Engineer: The target is a barstar (barnase inhibitor) domain-containing protein from Streptomyces: MLSLCSRHHEPVGIDVELHSARPARNWRKSRATLLQSSYGHGDALADAIGSLQLLGVPGRLTAVDLYGDALMNEQVAAVALGEIPALRQRCTDDRQLAALDDLARLLEQCASTPGSYLWFQGD

The starting design is a 66-residue minibinder: GGEERYKRFRAQYRGRPPSPEEAKAFLRKNFSPGDPAAWLAVEKLVGRYPQHREVLERFYREVLRQ

This is the structural model for those sequences.
Amino acid sequence: MLSLCSRHHEPVGIDVELHSARPARNWRKSRATLLQSSYGHGDALADAIGSLQLLGVPGRLTAVDLYGDALMNEQVAAVALGEIPALRQRCTDDRQLAALDDLARLLEQCASTPGSYLWFQGD
Amino acid sequence: GGEERYKRFRAQYRGRPPSPEEAKAFLRKNFSPGDPAAWLAVEKLVGRYPQHREVLERFYREVLRQ
Repeated sequence: MLSLCSRHHEPVGIDVELHSARPARNWRKSRATLLQSSYGHGDALADAIGSLQLLGVPGRLTAVDLYGDALMNEQVAAVALGEIPALRQRCTDDRQLAALDDLARLLEQCASTPGSYLWFQGD
Repeated sequence: GGEERYKRFRAQYRGRPPSPEEAKAFLRKNFSPGDPAAWLAVEKLVGRYPQHREVLERFYREVLRQ
């Protein structure tokens, strides 16, 4: 009998941070570059991305690893921003829509800020 | 590092949110007063557990910011 202890749980959520330069992994150093964050939508954002991944929807946002870290520079953020309208059309949950809107604001800021990075921190 | 410890804390409370005391204990265990990373930890906890905002922000001001 295979143990249920090895069963994978759904991700807890995704924290999203905008940084003025490539963030360091050390919180003491990464705080110095932090410009903005989105911590309140993590579960809804993870649900939206996860659902689209299961459907096989291609794109930069659906390529985000929910169980690890992903980093976008300003050029990739611009591409990801262009994906938001189509992804919104696939969401019916108001919380998911609010999460995508908050993400879009961060993507737009990253895309307009040379040298900046958007950091997705999953489980 | 801090991100790893924070993720373990979140995983411990996946089924139920931590109490204010449990969240403060995490902060007390992992950050000395004056540690610049303590603010980031508070921001993440308040975002994840908004019901604890007032307690955690006060704890930061009175204990961790020193």

How does it sit?

Analyst: All structures and binding outcomes here are computed, not measured. The binder's first and third helices and nearby loops surround target Trp27, touching it with Glu3, Tyr6, Phe31, Ala37, Leu40, Ala41 and Lys44. The binder's Lys7, Arg10, Arg14, Lys44 and Arg48 meet acidic target residues, while its Asp35 pairs with target Arg28.

Engineer: Briefly, how does Y6N/K44L change binding?

Analyst: It is predicted to erode binding sharply. In the start, both binder residues lie against target Trp27, and Lys44 also forms salt bridges with the target's Asp15 and Glu17 and a hydrogen bond to its Gln121. Leucine cannot make those polar links and asparagine lacks tyrosine's ring, so either loss may matter. The design has no reliable pose, and the start remains the parent.

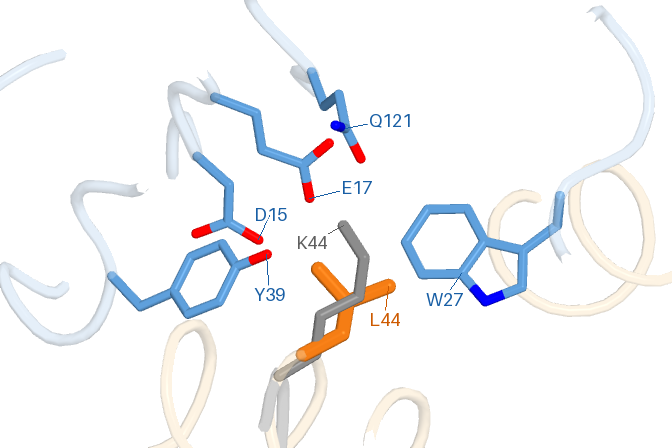
Binder K44L near target Asp15, Glu17 and Trp27, with the old side chain gray, the new one orange and target residues blue. Each close-up shows one of several predicted models, with close polar atoms joined by dashes; the description keeps to bonds found in a majority of the models.

Engineer: Should W39E/L40V enhance or reduce affinity?

Analyst: It is expected to do neither. In the binder's third helix, Glu39 keeps tryptophan's contact with target Arg31 and adds a salt bridge, while Val40 still touches target Trp27 and also meets Arg31. The new charge pair may offset the smaller hydrophobic surface. Neither mutation is kept.

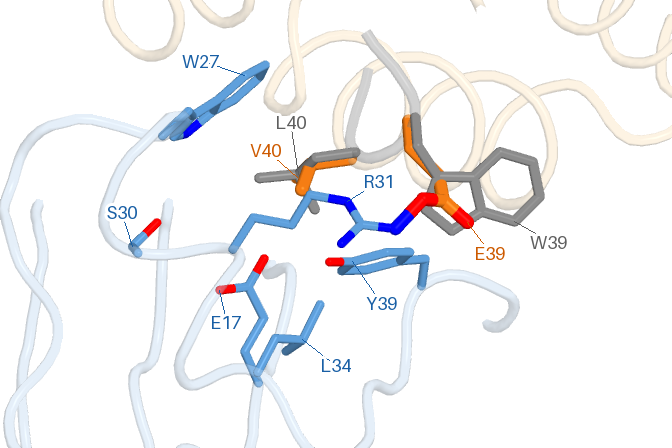
Binder W39E/L40V beside target Trp27, Arg31 and Tyr39.

Engineer: Rank R48E against the parent. Which binds more strongly?

Analyst: The parent, by prediction. Its Arg48, in the third helix, pairs with target Asp15 and hydrogen-bonds to the backbone of target Val12. The variant cannot be placed with confidence, plausibly because glutamate brings a negative charge toward that aspartate.

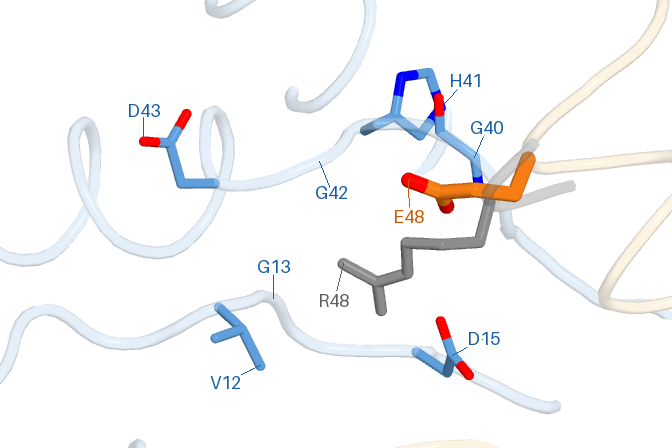
Binder R48E near target Val12, Gly13 and Asp15.

Engineer: Could R14I/F31L cost the binder some grip?

Analyst: Yes, the modelled grip loosens. In the parent's loops, Arg14 touches target Val12 and pairs with target Asp123, while Phe31 rests against target Trp27. A charge and an aromatic ring go together, and with no dependable pose I cannot separate their effects.

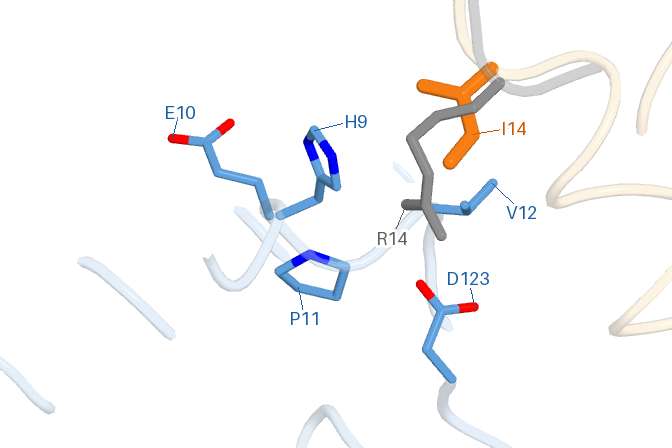
Binder R14I, laid onto the parent's pose, near target Val12 and Asp123.

Engineer: Is G1S/E3W worth it?

Analyst: Probably, yes. A gain in binding is predicted, and this becomes the parent. Binder Glu3 touches and hydrogen-bonds to target Trp27, whereas Trp3 spreads across the target's Arg25, Trp27, Asp69 and Trp119. Binder Pro36 also gains packing against target Arg31, though binder Lys7 loses its salt bridge to Asp69. The broad indole ring may help, since position 1 makes no lasting contact either way, but no design separates the two mutations.

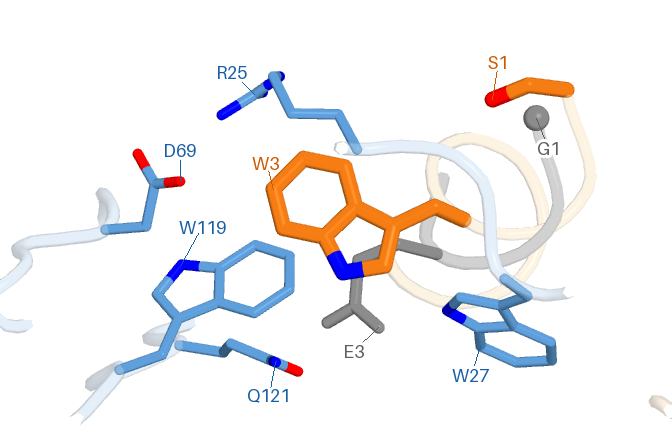
Binder G1S/E3W with target Arg25, Trp27, Asp69 and Trp119.

Engineer: What does D35R do to binding?

Analyst: It greatly weakens predicted binding. The binder's loop residue Asp35 forms a salt bridge with target Arg28. Arginine would turn that attraction into repulsion, which may explain why no convincing pose emerges.

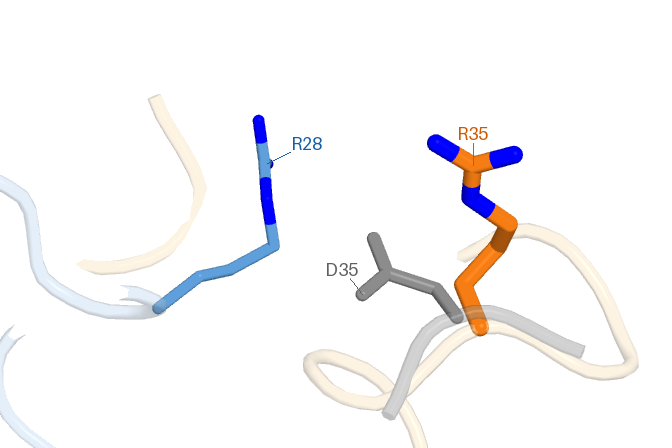
Binder D35R beside target Arg28.

Engineer: Is G2F affinity-enhancing or affinity-reducing?

Analyst: It is expected to be reducing. Gly2, at the start of the binder's first helix, only grazes target Trp27, and Phe2 packs against it. Binder Lys7 regains target Asp69, but binder Tyr6 loses Trp27, Pro36 loses its packing on target Arg31, and Leu40 trades target Tyr39 for Arg31. The bulky ring seems to win its contact by unsettling others.

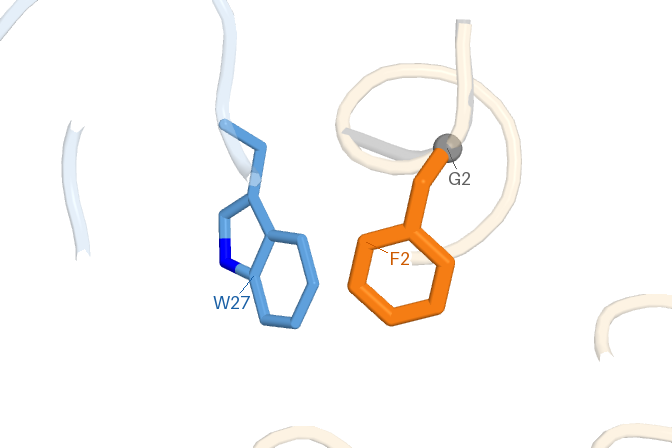
Binder G2F beside target Trp27.

Engineer: Which binds more strongly, A37S or the parent?

Analyst: The variant is predicted to be stronger, so Ser37 is carried forward. In the binder's third helix, alanine and serine alike only brush the target's Trp27, Arg28 and Arg31. A small hydroxyl may suit these partly polar surroundings, but the contacts do not explain the gain.

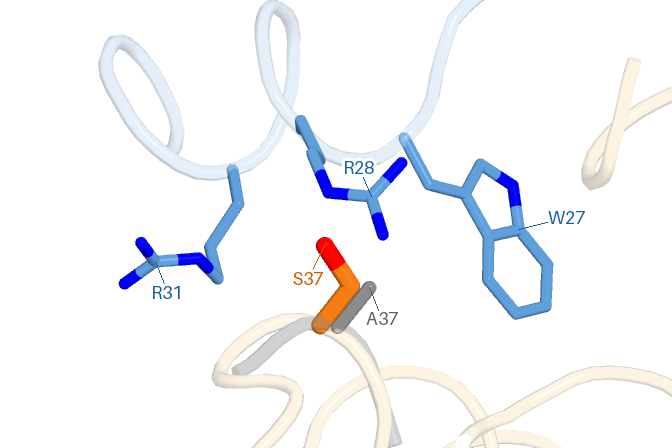
Binder A37S near target Trp27, Arg28 and Arg31.

Engineer: Might D35W/R48Y loosen the binder's hold?

Analyst: Yes, the predicted hold is far weaker. Binder Trp35 scarcely reaches target Arg28, so that salt bridge is gone. Binder Arg48, paired with target Asp123 in this parent, becomes a tyrosine that touches the target's Gly13 and Gly42 and hydrogen-bonds to its Asp15 and Ile14 backbone. Those contacts, and others gained elsewhere, apparently cannot replace the lost charge pairs.

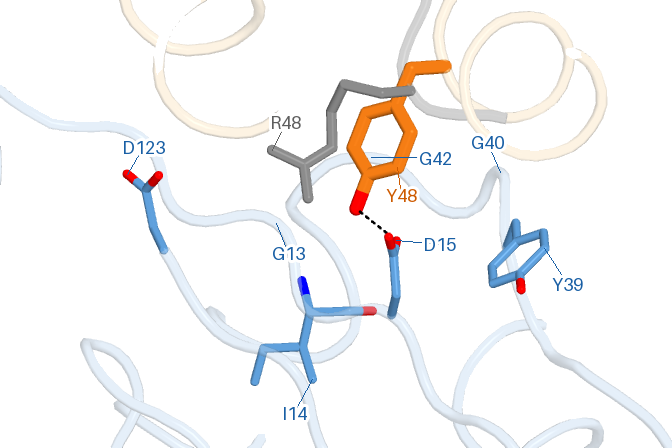
Binder R48Y among target Gly13, Ile14, Asp15, Gly42 and Asp123.

Engineer: What about K7R/G15N? Worth it?

Analyst: Probably not; binding is predicted to fall. In the binder's first helix, Lys7 hydrogen-bonds to the backbone of target Gly122, and Arg7 reaches that of target Asp123 instead. The binder's loop residue Gly15 skims target Glu10, while Asn15 finds no steady partner. These small shifts leave the cause unclear.

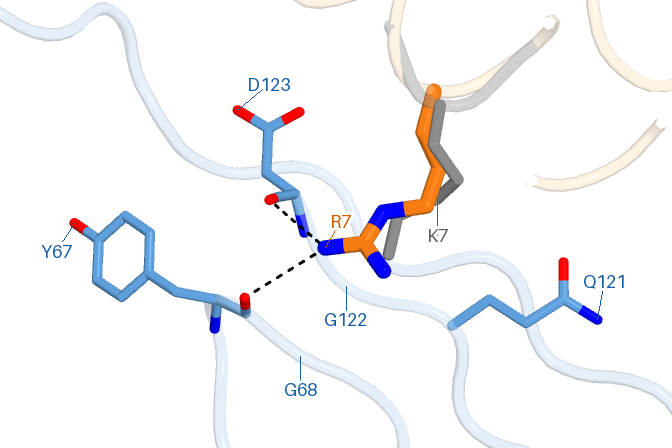
Binder K7R near target Gly122 and Asp123.

Engineer: How does R14L/L40F affect binding?

Analyst: Computed binding drops steeply. In the parent, Arg14 hydrogen-bonds to the backbone of target Asp123, and Leu40 nestles against target Trp27 and Tyr39. A leucine side chain cannot donate that bond, and phenylalanine may crowd the target's rings, though there is no trustworthy pose to check.

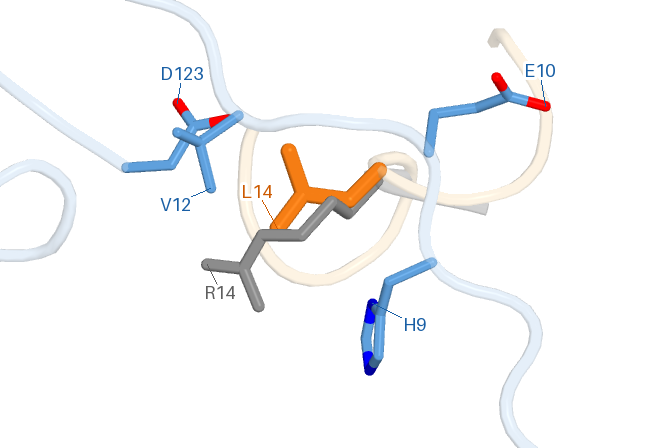
Binder R14L, laid onto the parent's pose, near target Val12 and Asp123.

Engineer: Would R14V/K44H raise or lower affinity?

Analyst: It is expected to lower it greatly, and no reliable pose remains. Binder Val14 gives up arginine's hydrogen bond to target Asp123. Binder His44, shorter than lysine and mostly neutral, is unlikely to bridge target Asp15 and Glu17. Either could contribute.

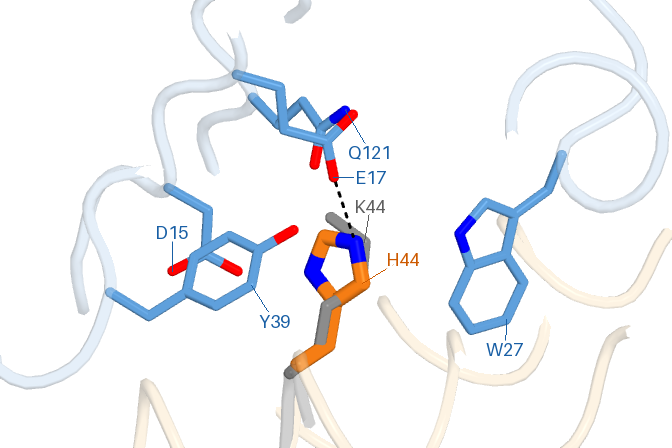
Binder K44H near target Asp15, Glu17, Trp27 and Gln121.

Engineer: How does G2A/R10V rank against the parent?

Analyst: The variant appears stronger in the prediction and becomes the parent. Binder Ala2 settles against target Trp27, which glycine hardly reaches. Further along that helix, Val10 gives up arginine's salt bridges to target Asp15 and Asp123 and makes little contact. Meanwhile binder Tyr6 gains a hydrogen bond to Asp15, binder Lys7 pairs with target Asp69, and binder Ser37 meets Trp27. A methyl may fit where phenylalanine is too large, and removing arginine may free Asp15 for Tyr6, but neither mutation can be credited alone.

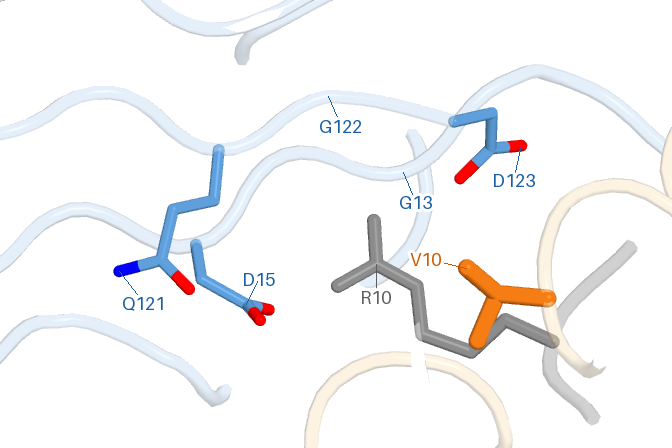
Binder R10V near target Asp15, Gly122 and Asp123.

Engineer: Could Y6T/L40F cost some grip?

Analyst: Yes, a great deal of it is predicted to go, leaving no dependable pose. Binder Tyr6 now touches target Trp27 and hydrogen-bonds to target Asp15, and threonine is probably too short to do both. Binder Phe40 may again fit poorly where leucine meets target Trp27 and Tyr39.

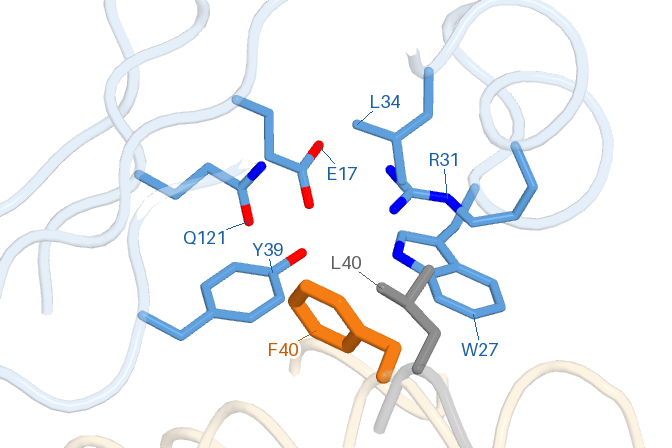
Binder L40F near target Trp27, Arg31 and Tyr39.

Engineer: Would Y6S/P36L be worthwhile?

Analyst: Probably not; a large fall in binding is predicted. Binder Ser6 keeps a hydroxyl but lacks the ring that reaches target Asp15 and Trp27. Binder Pro36 leans on target Arg31 and may also stiffen its loop, as leucine would not. The design cannot be placed confidently, so both explanations are tentative.

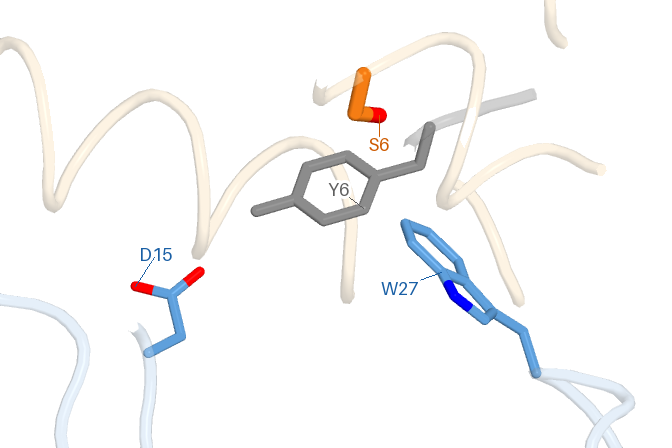
Binder Y6S beside target Asp15 and Trp27.

Engineer: How does Y6H/K7R change binding?

Analyst: It erodes modelled binding severely. Binder His6 still touches target Trp27 but loses target Asp15, and binder Lys44 stops packing against that aspartate too. Binder Arg7 exchanges lysine's links to target Asp69 and Gly122 for a hydrogen bond to the backbone of target Tyr67. Keeping a ring and a positive charge is apparently not enough without matching geometry.

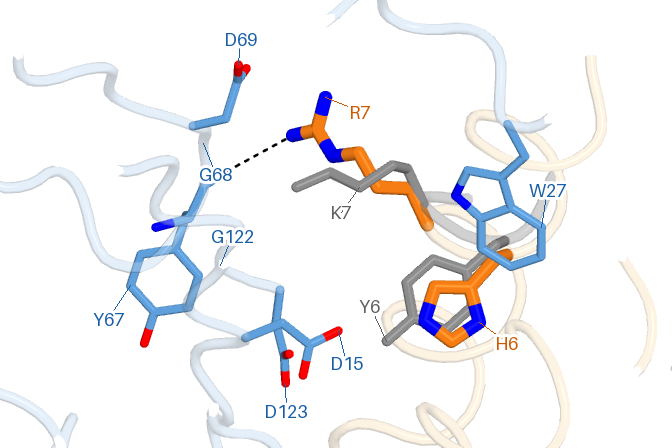
Binder Y6H/K7R with target Asp15, Trp27, Tyr67 and Asp69.

Engineer: Is R14H/G47Q likely to enhance or reduce affinity?

Analyst: A large reduction is expected, with no reliable pose. The parent's Arg14 lies along target Val12, Tyr67 and Asp123, a reach histidine probably lacks. Its Gly47, in the third helix, forms a backbone-to-backbone hydrogen bond with target Gly42, a close approach that glutamine could obstruct.

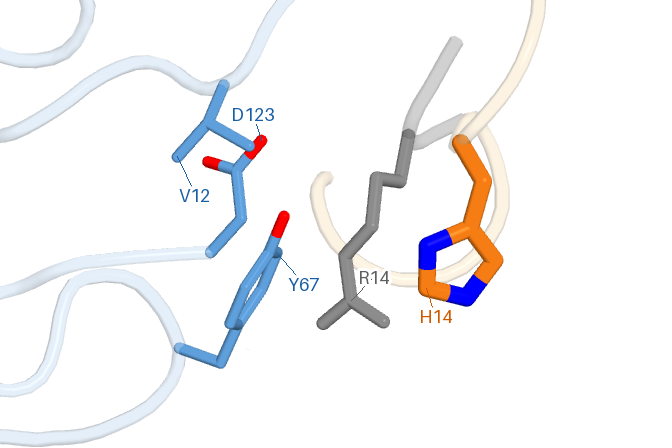
Binder R14H, laid onto the parent's pose, near target Val12, Tyr67 and Asp123.

Engineer: Which design ranks highest overall?

Analyst: The one carrying G1S/G2A/E3W/R10V/A37S, which has a confidently modelled interface and predicted binding far above the start: SAWERYKRFVAQYRGRPPSPEEAKAFLRKNFSPGDPSAWLAVEKLVGRYPQHREVLERFYREVLRQ

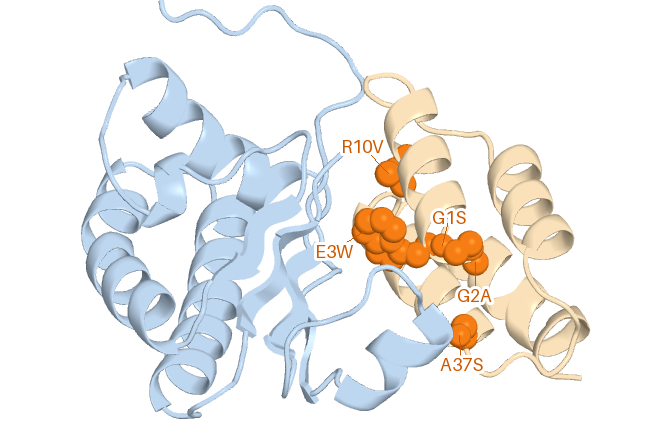
The final complex, with the target pale blue, the binder pale orange and side chains that differ from the start as orange spheres.

Engineer: So what does this target want from a binder?

Analyst: The predictions favor enclosing target Trp27 with aromatic side chains at binder positions 3, 6 and 31, small ones at 2, 37 and 41, and an aliphatic one at 40. Tyrosine seems to suit position 6 because it also reaches target Asp15.

Around that core they favor matched charges: binder Asp35 for target Arg28, Lys44 for target Asp15 and Glu17, Arg48 for target Asp15 and Asp123, and Lys7 for target Asp69. They also favor keeping the binder's Arg14, Pro36 and Gly47. Not every salt bridge is needed, since the best design does without Arg10.

The clearest things to avoid, each seen in a single mutation, are charge reversal at binder positions 35 or 48 and a bulky ring at 2. Designs that replace Tyr6, Lys7, Arg14 or Lys44, or put phenylalanine at 40, are also predicted to bind more weakly, though that evidence comes only from paired mutations.